The surface this binder covers is a patchwork of helices, strands and loops, rich in aromatic residues and extending to the C-terminus of the target, a DUF596 domain-containing protein from Spirosoma. The binder is a 116-residue nanobody. All the structures and binding effects described here come from computer prediction, with none measured at the bench.

Target sequence: MTLSIDTYTSIIDHLKSQFFATGELWAVTAYANDYGIIGDYTSYKNRIDLFSSVLEEILRMKEARVGSKGEFLSGSPEEQDTQFKNAFPTTLEEMNEKAAYWWYLDECPGGLVWYTDIDDNEFETSPTGDGRFYLWT

Starting nanobody: QVQLQESGGGLVQAGGSLRLSCAASGNIGINGPIGWYRQAPGKEREFVAGIAGSYTSYADSVKGRFTISRDNAKNTVYLQMNSLKPEDTAVYYCAAFNQAGGEEYWGQGTQVTVSS

Here is the predicted structure of the unmutated complex.
Amino acid sequence: MTLSIDTYTSIIDHLKSQFFATGELWAVTAYANDYGIIGDYTSYKNRIDLFSSVLEEILRMKEARVGSKGEFLSGSPEEQDTQFKNAFPTTLEEMNEKAAYWWYLDECPGGLVWYTDIDDNEFETSPTGDGRFYLWT
Amino acid sequence: QVQLQESGGGLVQAGGSLRLSCAASGNIGINGPIGWYRQAPGKEREFVAGIAGSYTSYADSVKGRFTISRDNAKNTVYLQMNSLKPEDTAVYYCAAFNQAGGEEYWGQGTQVTVSS
């Protein structure tokens, strides 16, 4: 699925505003119609497809990377979003039950690592080499 | 590193209420998954309530009685506990998870005791 650049930007700006993790992206997929996205977002498949589309765009735009256990995931944006697609619980009912904690289970491929100007002393940051930082969520 | 400090525990009669607080140092720790767990004597630690983004989840034993919430301005997560029962007696722990880093941060716990 492909959204307008304005729609991607609106979602991504929301996620960046407080350096939200993938749990908030999942929440956004429930309210896709509020972003002007057309479709049935009570559908688990449609929510996963939207999640994957936005995640891929975050990676493509170099707004963030995916990290797992302190290491960056390798692969194209498409390869990485496929790992998430394959990892989601089989049913929406199961995902709804787990939605607050599934993200730190071993079956989750990883989490977002944002590019930022913030140097957080409470967190060991990874320099990007251009004067900015990776912020691990 | 994220440091978590629980408060608000105590002794309360059955049917009563308590509000637990989990204050985090460092802003990064509460933007990802965070939750409440409890451990009664002789039992394993069990999930109570969690929040990730705008989503909340609850253990079946507390649904309708407990409410988790987050105040991002204060870097604090709350657990409002109503209609307390003796079986809610436990040490309650706050935990935050760095999803990308694969790290867990736990508070020291706060005792909740519900008398009959």
């Amino acid at each position: 699925m492909t959204l307008s650049i304005d729609t991607y930007t609106s979602i991504i700006d929301h996620l960046k505003s407080q350096f939200f993790a993938t749990g908030e992206l999942w929440a956004v997929t429930a309210y896709a119609n509020d972003y002007g996205i057309i479709g049935d977002y009570t559908s688990y498949k449609n929510r996963i497809d939207l999640f994957s589309s936005v995640l891929e765009e975050i990676l493509r735009m170099k707004e963030a990377r995916v990290g797992s256990k302190g290491e960056f995931l390798s692969g194209s944006p498409e390869e990485q979003d496929t790992q998430f697609k394959n990892a989601f619980p089989t049913t929406l009912e199961e995902m709804n039950e787990k939605a607050a904690y599934w993200w730190y289970l071993d079956e989750c491929p990883g989490g977002l690592v944002w590019y930022t100007d913030i140097d957080d002393n409470e967190f060991e940051t990874s320099p990007t080499g251009d004067g900015r930082f990776y912020l691990w969520t | 590193q994220v440091q978590l400090q629980e408060s608000g525990g105590g002794l309360v009669q059955a049917g009563g209420s308590l509000r637990l607080s989990c204050a985090a140092s460092g802003n990064i720790g509460i933007n990802g998954p965070i939750g409440w767990y409890r451990q009664a004597p002789g039992k394993e630690r069990e999930f109570v309530a969690g929040i990730a983004g705008s989503y909340t989840s609850y253990a079946d034993s507390v649904k309708g009685r407990f409410t988790i919430s987050r105040d991002n301005a204060k870097n604090t997560v709350y657990l409002q506990m109503n209609s307390l029962k003796p079986e809610d007696t436990a040490v309650y722990y706050c935990a935050a998870f760095n999803q990308a880093g694969g790290e867990e941060y736990w508070g020291q716990g706060t005792q909740v005791t519900v008398s009959s």

Numbering is sequential along each chain, without an antibody scheme. Every change is made in the binder, and each variant is compared with the baseline, the best design up to that point.

Binder P33, in CDR1, rests against target Y104. Is predicted binding tighter or looser after P33→F? Tighter. The phenylalanine keeps that contact and also reaches target A100 and Y101, probably because its larger nonpolar side chain covers more of this aromatic patch. F33 joins the baseline.

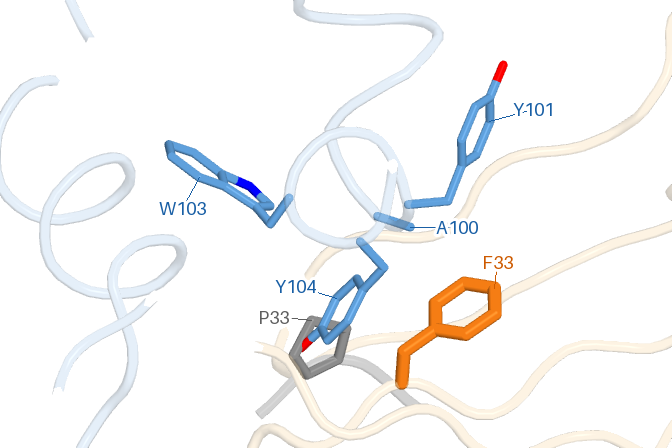
P33→F beside target A100, Y101, W103 and Y104, with the old side chain gray, the new one orange and target residues blue. Each close-up shows one of several predicted models, with close polar atoms joined by dashes; only those that persist from model to model count as bonds in the text.

In CDR2, binder A52 touches target A100. The binder's own A100, in CDR3, lies against target G67 and G111 and forms backbone hydrogen bonds with target K69, G70 and T137. Would A52→I with A100→S be expected to mature affinity? No, predicted affinity erodes sharply. The complex cannot be placed reliably, so its contacts offer no explanation. A bulky, branched isoleucine may crowd the interface, but this pair cannot separate the two changes.

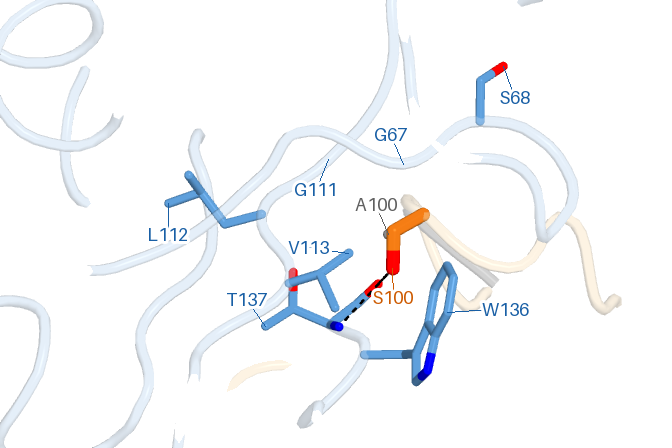
Binder A100→S near target G67, G111, W136 and T137.

Binder Q99, in CDR3, hydrogen-bonds to target T22 and the backbones of G110 and T137, and nestles against target W103, Y104 and G111. Its neighbor A100 pairs with the target backbone. Does a variant with Q99→P and A100→S gain or lose predicted affinity? It loses a great deal, again with no trustworthy structure. Proline lacks both glutamine's side-chain amide and a backbone NH, so it could plausibly disrupt this network.

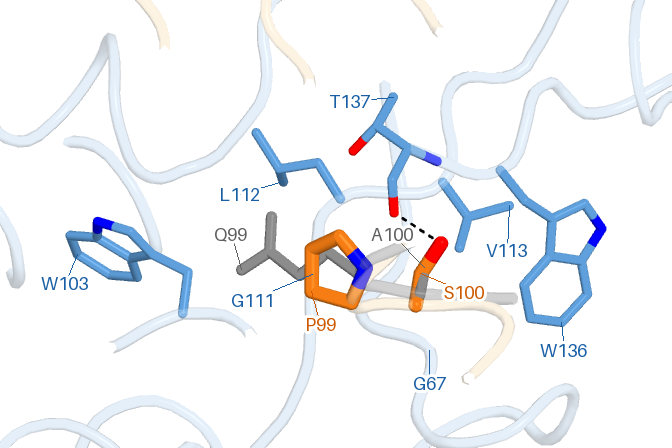
Binder Q99→P and A100→S near target G67, W103, G111 and T137.

Binder S57, in CDR2, hydrogen-bonds to the backbone of target E97 and touches target Y101, while binder A100 sits against target G67 and G111. What do S57→Y and A100→S do to modelled binding? They impair it. Y57 touches target A100 but gives up both of serine's contacts, and binder F33 and A52 lose packing too. S100 adds hydrogen bonds to the backbones of target S68 and T137. The tyrosine may be too large for its place.

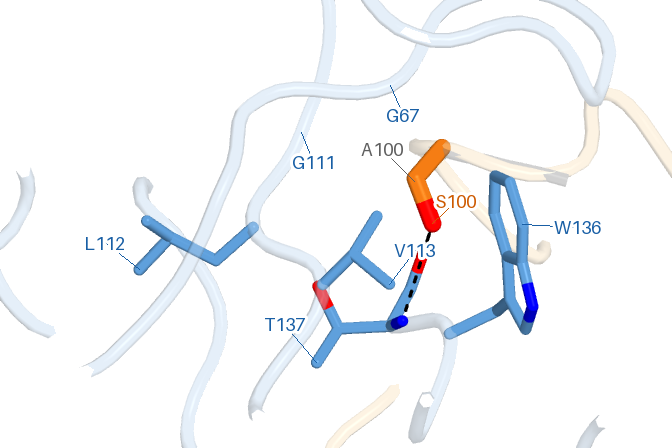
Binder A100→S near target G67, G111, V113 and T137.

Now take binder A100→S alone, at that same spot against target G67 and G111. Is this variant predicted to retain less affinity than the baseline? No, it retains about the same. Serine keeps alanine's contacts and adds hydrogen bonds to the backbones of target S68 and T137, perhaps only repaying the cost of shedding water from its hydroxyl. The baseline stays. This suggests that A52→I, Q99→P and S57→Y drive the earlier losses, though each is seen only alongside the serine.

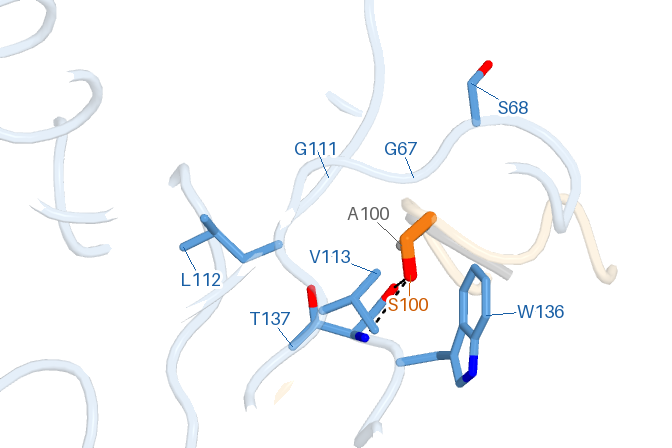
Binder A100→S near target G67, S68, G111 and T137.

In CDR3, binder N98 only grazes target Y104, W136 and T137, and binder G101 makes backbone hydrogen bonds with target G70 and T137. Is computed binding tighter or looser after N98→R and G101→R? Tighter. R98 hydrogen-bonds to the backbones of target F123 and W136. R101 keeps glycine's bonds, adds one to the backbone of target E124 and leans on W136. Long, positive side chains likely suit this acidic region, although neither can be credited alone. Both enter the baseline.

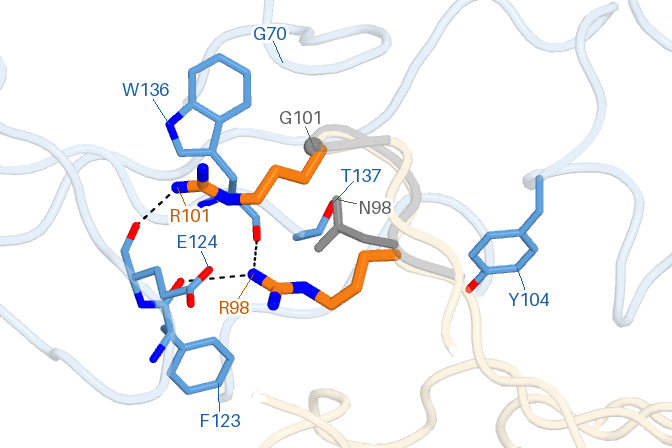
Binder N98→R and G101→R near target G70, F123, E124, W136 and T137.

With the arginines in place, binder A100 fits against target T137 as well as G67 and G111. Would A100→S now be expected to mature affinity? No, predicted affinity erodes. Serine makes its extra hydrogen bonds as before but loses the packing against T137, and binder R101 loses its backbone bonds to target G70 and T137. A change that is neutral in one setting apparently disturbs its neighbor in another.

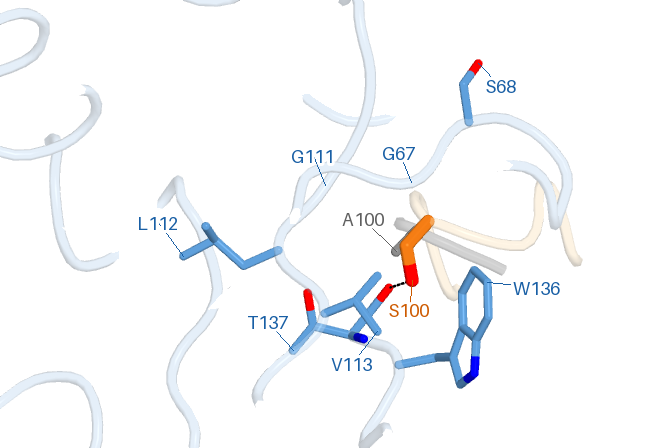
Binder A100→S near target S68, G111, W136 and T137.

Binder Y55, in CDR2, lies against target W26, A27, A99 and A100, hydrogen-bonding to target R47 and the A27 backbone. Binder Q99 reaches target T22 from between W103, Y104, G110 and G111. Does the variant with Y55→W and Q99→N gain or lose modelled affinity? It loses heavily. W55 keeps the packing and bonds to the backbone of target G23, but drops tyrosine's hydrogen bonds. The shorter N99 finds other backbone partners yet misses T22 and G111. Either change could be responsible.

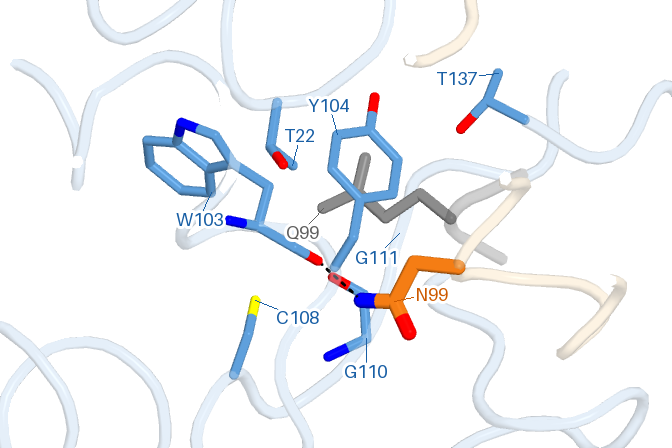
Binder Q99→N near target T22, W103, Y104, G110 and G111.

Binder E103, in CDR3, sits close to the like-charged target E124, and binder A100 touches target G67, G111 and T137. What do A100→S and E103→L do to predicted binding? They impair it severely. L103 merely brushes E124, and binder R101 again loses its backbone bonds. The drop exceeds that for serine alone, which implicates the leucine. The contacts do not explain why, since removing a repulsion would ordinarily help.

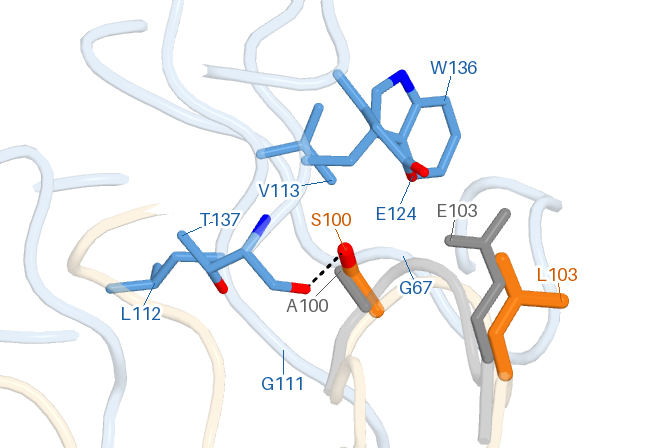
Binder A100→S and E103→L near target G67, G111, E124 and T137.

Binder F97, in CDR3, rests on target Y104, with binder A100 still against target G67, G111 and T137. Is a variant with F97→L and A100→S computed to retain less affinity than the baseline? Yes, much less. L97 still touches Y104, and binder R101 gains a salt bridge to target E124 while losing its backbone bonds. Since serine alone costs less, an aromatic ring may fit against Y104 better than leucine does.

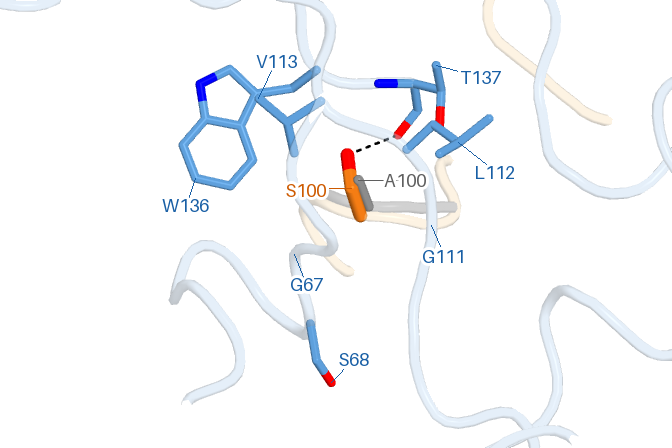
Binder A100→S near target G67, S68, G111 and T137.

Back in CDR2, binder Y55 covers the patch around target W26 and A27, and binder S57 bonds to the backbones of target E97 and A100. Is predicted binding tighter or looser after Y55→D and S57→Y? Far looser. D55 gives up all of tyrosine's contacts and puts a negative charge near target E24. Y57 again trades serine's hydrogen bonds for a contact with target A100. Lost packing, repulsion and crowding may all contribute.

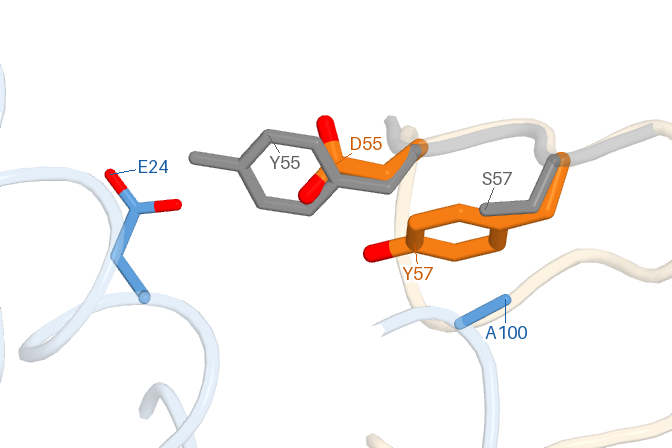
Binder Y55→D and S57→Y near target E24 and A100, with the old binder laid onto the new pose.

Binder I30, in CDR1, touches target Q18 and F20, while binder G50, in CDR2, just skims target A100. Would I30→T with G50→H be expected to mature affinity? No, predicted affinity erodes greatly. T30 keeps Q18 but loses F20, and H50 makes only glancing contact with target Y101. Binder F47 and A52 also lose their packing. Threonine offers less nonpolar surface and histidine may displace its neighbors, but their shares are unknown.

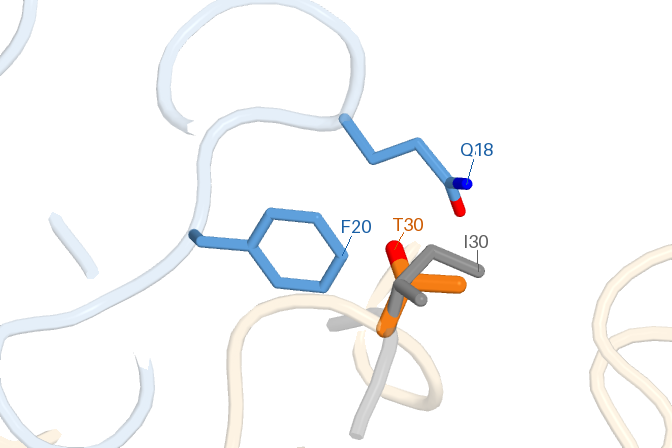
Binder I30→T near target Q18 and F20.

In CDR1, binder G32 has slight contact with target Y104, and binder F33 spans target A100, Y101 and Y104. Does the variant with G32→P and F33→L gain or lose computed affinity? It gains a great deal. P32 still scarcely meets Y104, and L33 keeps only Y101 and Y104. Further along the loop, binder N27 leaves target F123 and hydrogen-bonds to target E124 and the E122 backbone. Contacts at the changed positions do not explain the gain; proline may stiffen the loop in a useful shape that leucine accommodates. Both changes pass into the baseline.

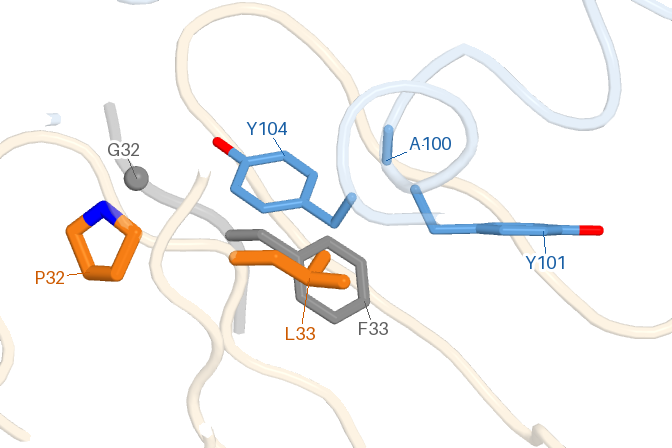
Binder G32→P and F33→L near target A100, Y101 and Y104.

Binder N31, also in CDR1, hydrogen-bonds to the backbones of target Q18 and F19, touches target F20, and bonds through its own backbone to target Y104. What does N31→A do to modelled binding? It impairs it greatly. Alanine keeps the F20 and Y104 contacts but cannot bond to Q18 or F19, and packing shifts in CDR2. With only one change made, the asparagine's amide stands out as a likely anchor.

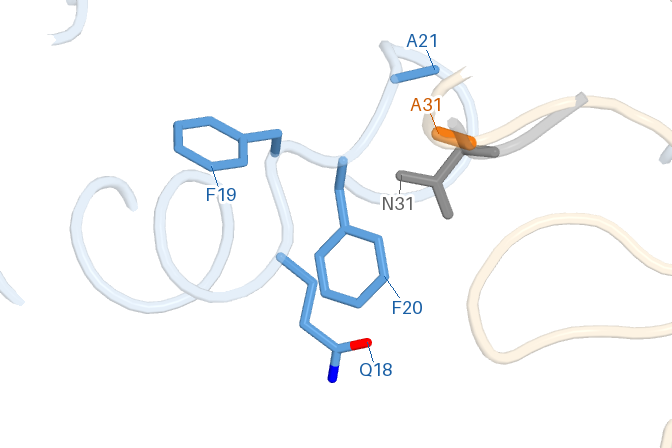
Binder N31→A near target Q18, F19, F20 and A21.

Binder A52 now touches target A100 and Y104. Binder R101 forms a salt bridge with target E124, lies against target W136 and pairs with the target backbone. Is a variant with A52→P and R101→S predicted to retain less affinity than the baseline? Yes, it retains less. P52 loses Y104, binder Y55 slips off target W26, and S101 keeps only the backbone bonds. The missing salt bridge and a reshaped CDR2 are both plausible causes.

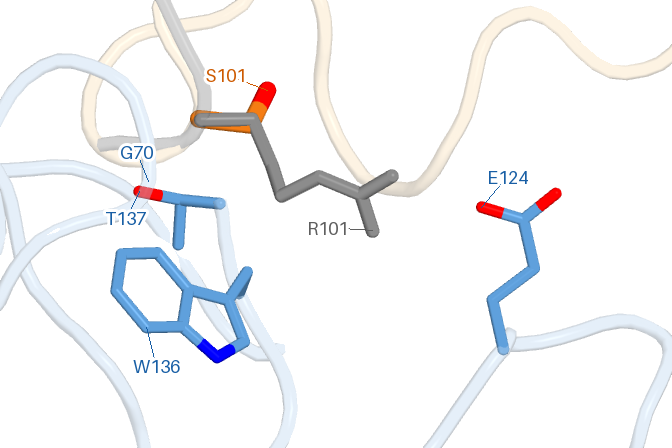
Binder R101→S near target G70, E124, W136 and T137.

The best design overall carries G32→P, P33→L, N98→R and G101→R. It is predicted to bind far better than the starting nanobody, and its interface is modelled with confidence.

Final nanobody: QVQLQESGGGLVQAGGSLRLSCAASGNIGINPLIGWYRQAPGKEREFVAGIAGSYTSYADSVKGRFTISRDNAKNTVYLQMNSLKPEDTAVYYCAAFRQARGEEYWGQGTQVTVSS

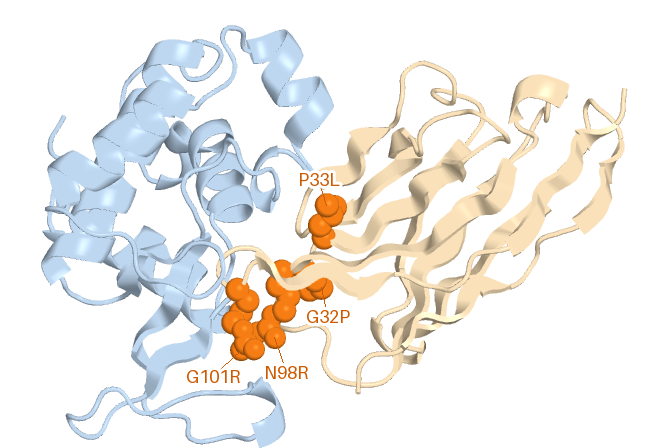
The whole final complex, with the target pale blue, the binder pale orange and side chains that differ from the start shown as orange spheres.

For this target, the predictions favor nonpolar cover over its Y101 and Y104, supplied by binder L33, F47 and F97. In CDR1 they most clearly favor the amide of N31 facing the target backbone, along with proline at 32 paired with leucine at 33, and probably a nonpolar residue at 30. In CDR2 they favor keeping tyrosine at 55 over target W26 and A27, with small residues at 50, 52 and 57. In CDR3 they favor glutamine at 99 to reach target T22, alanine at 100 where the backbones pair, and arginines at 98 and 101 near target E124 and W136.

They argue against removing the amide at binder 31 or putting serine at 100 beside the arginines. Less certainly, because these come with other changes, they disfavor bulk at the small CDR2 positions, proline at 52 or 99, a negative charge at 55 and leucine at 97 or 103. An added hydrogen bond is no guarantee of better predicted binding, especially when it unsettles those next to it.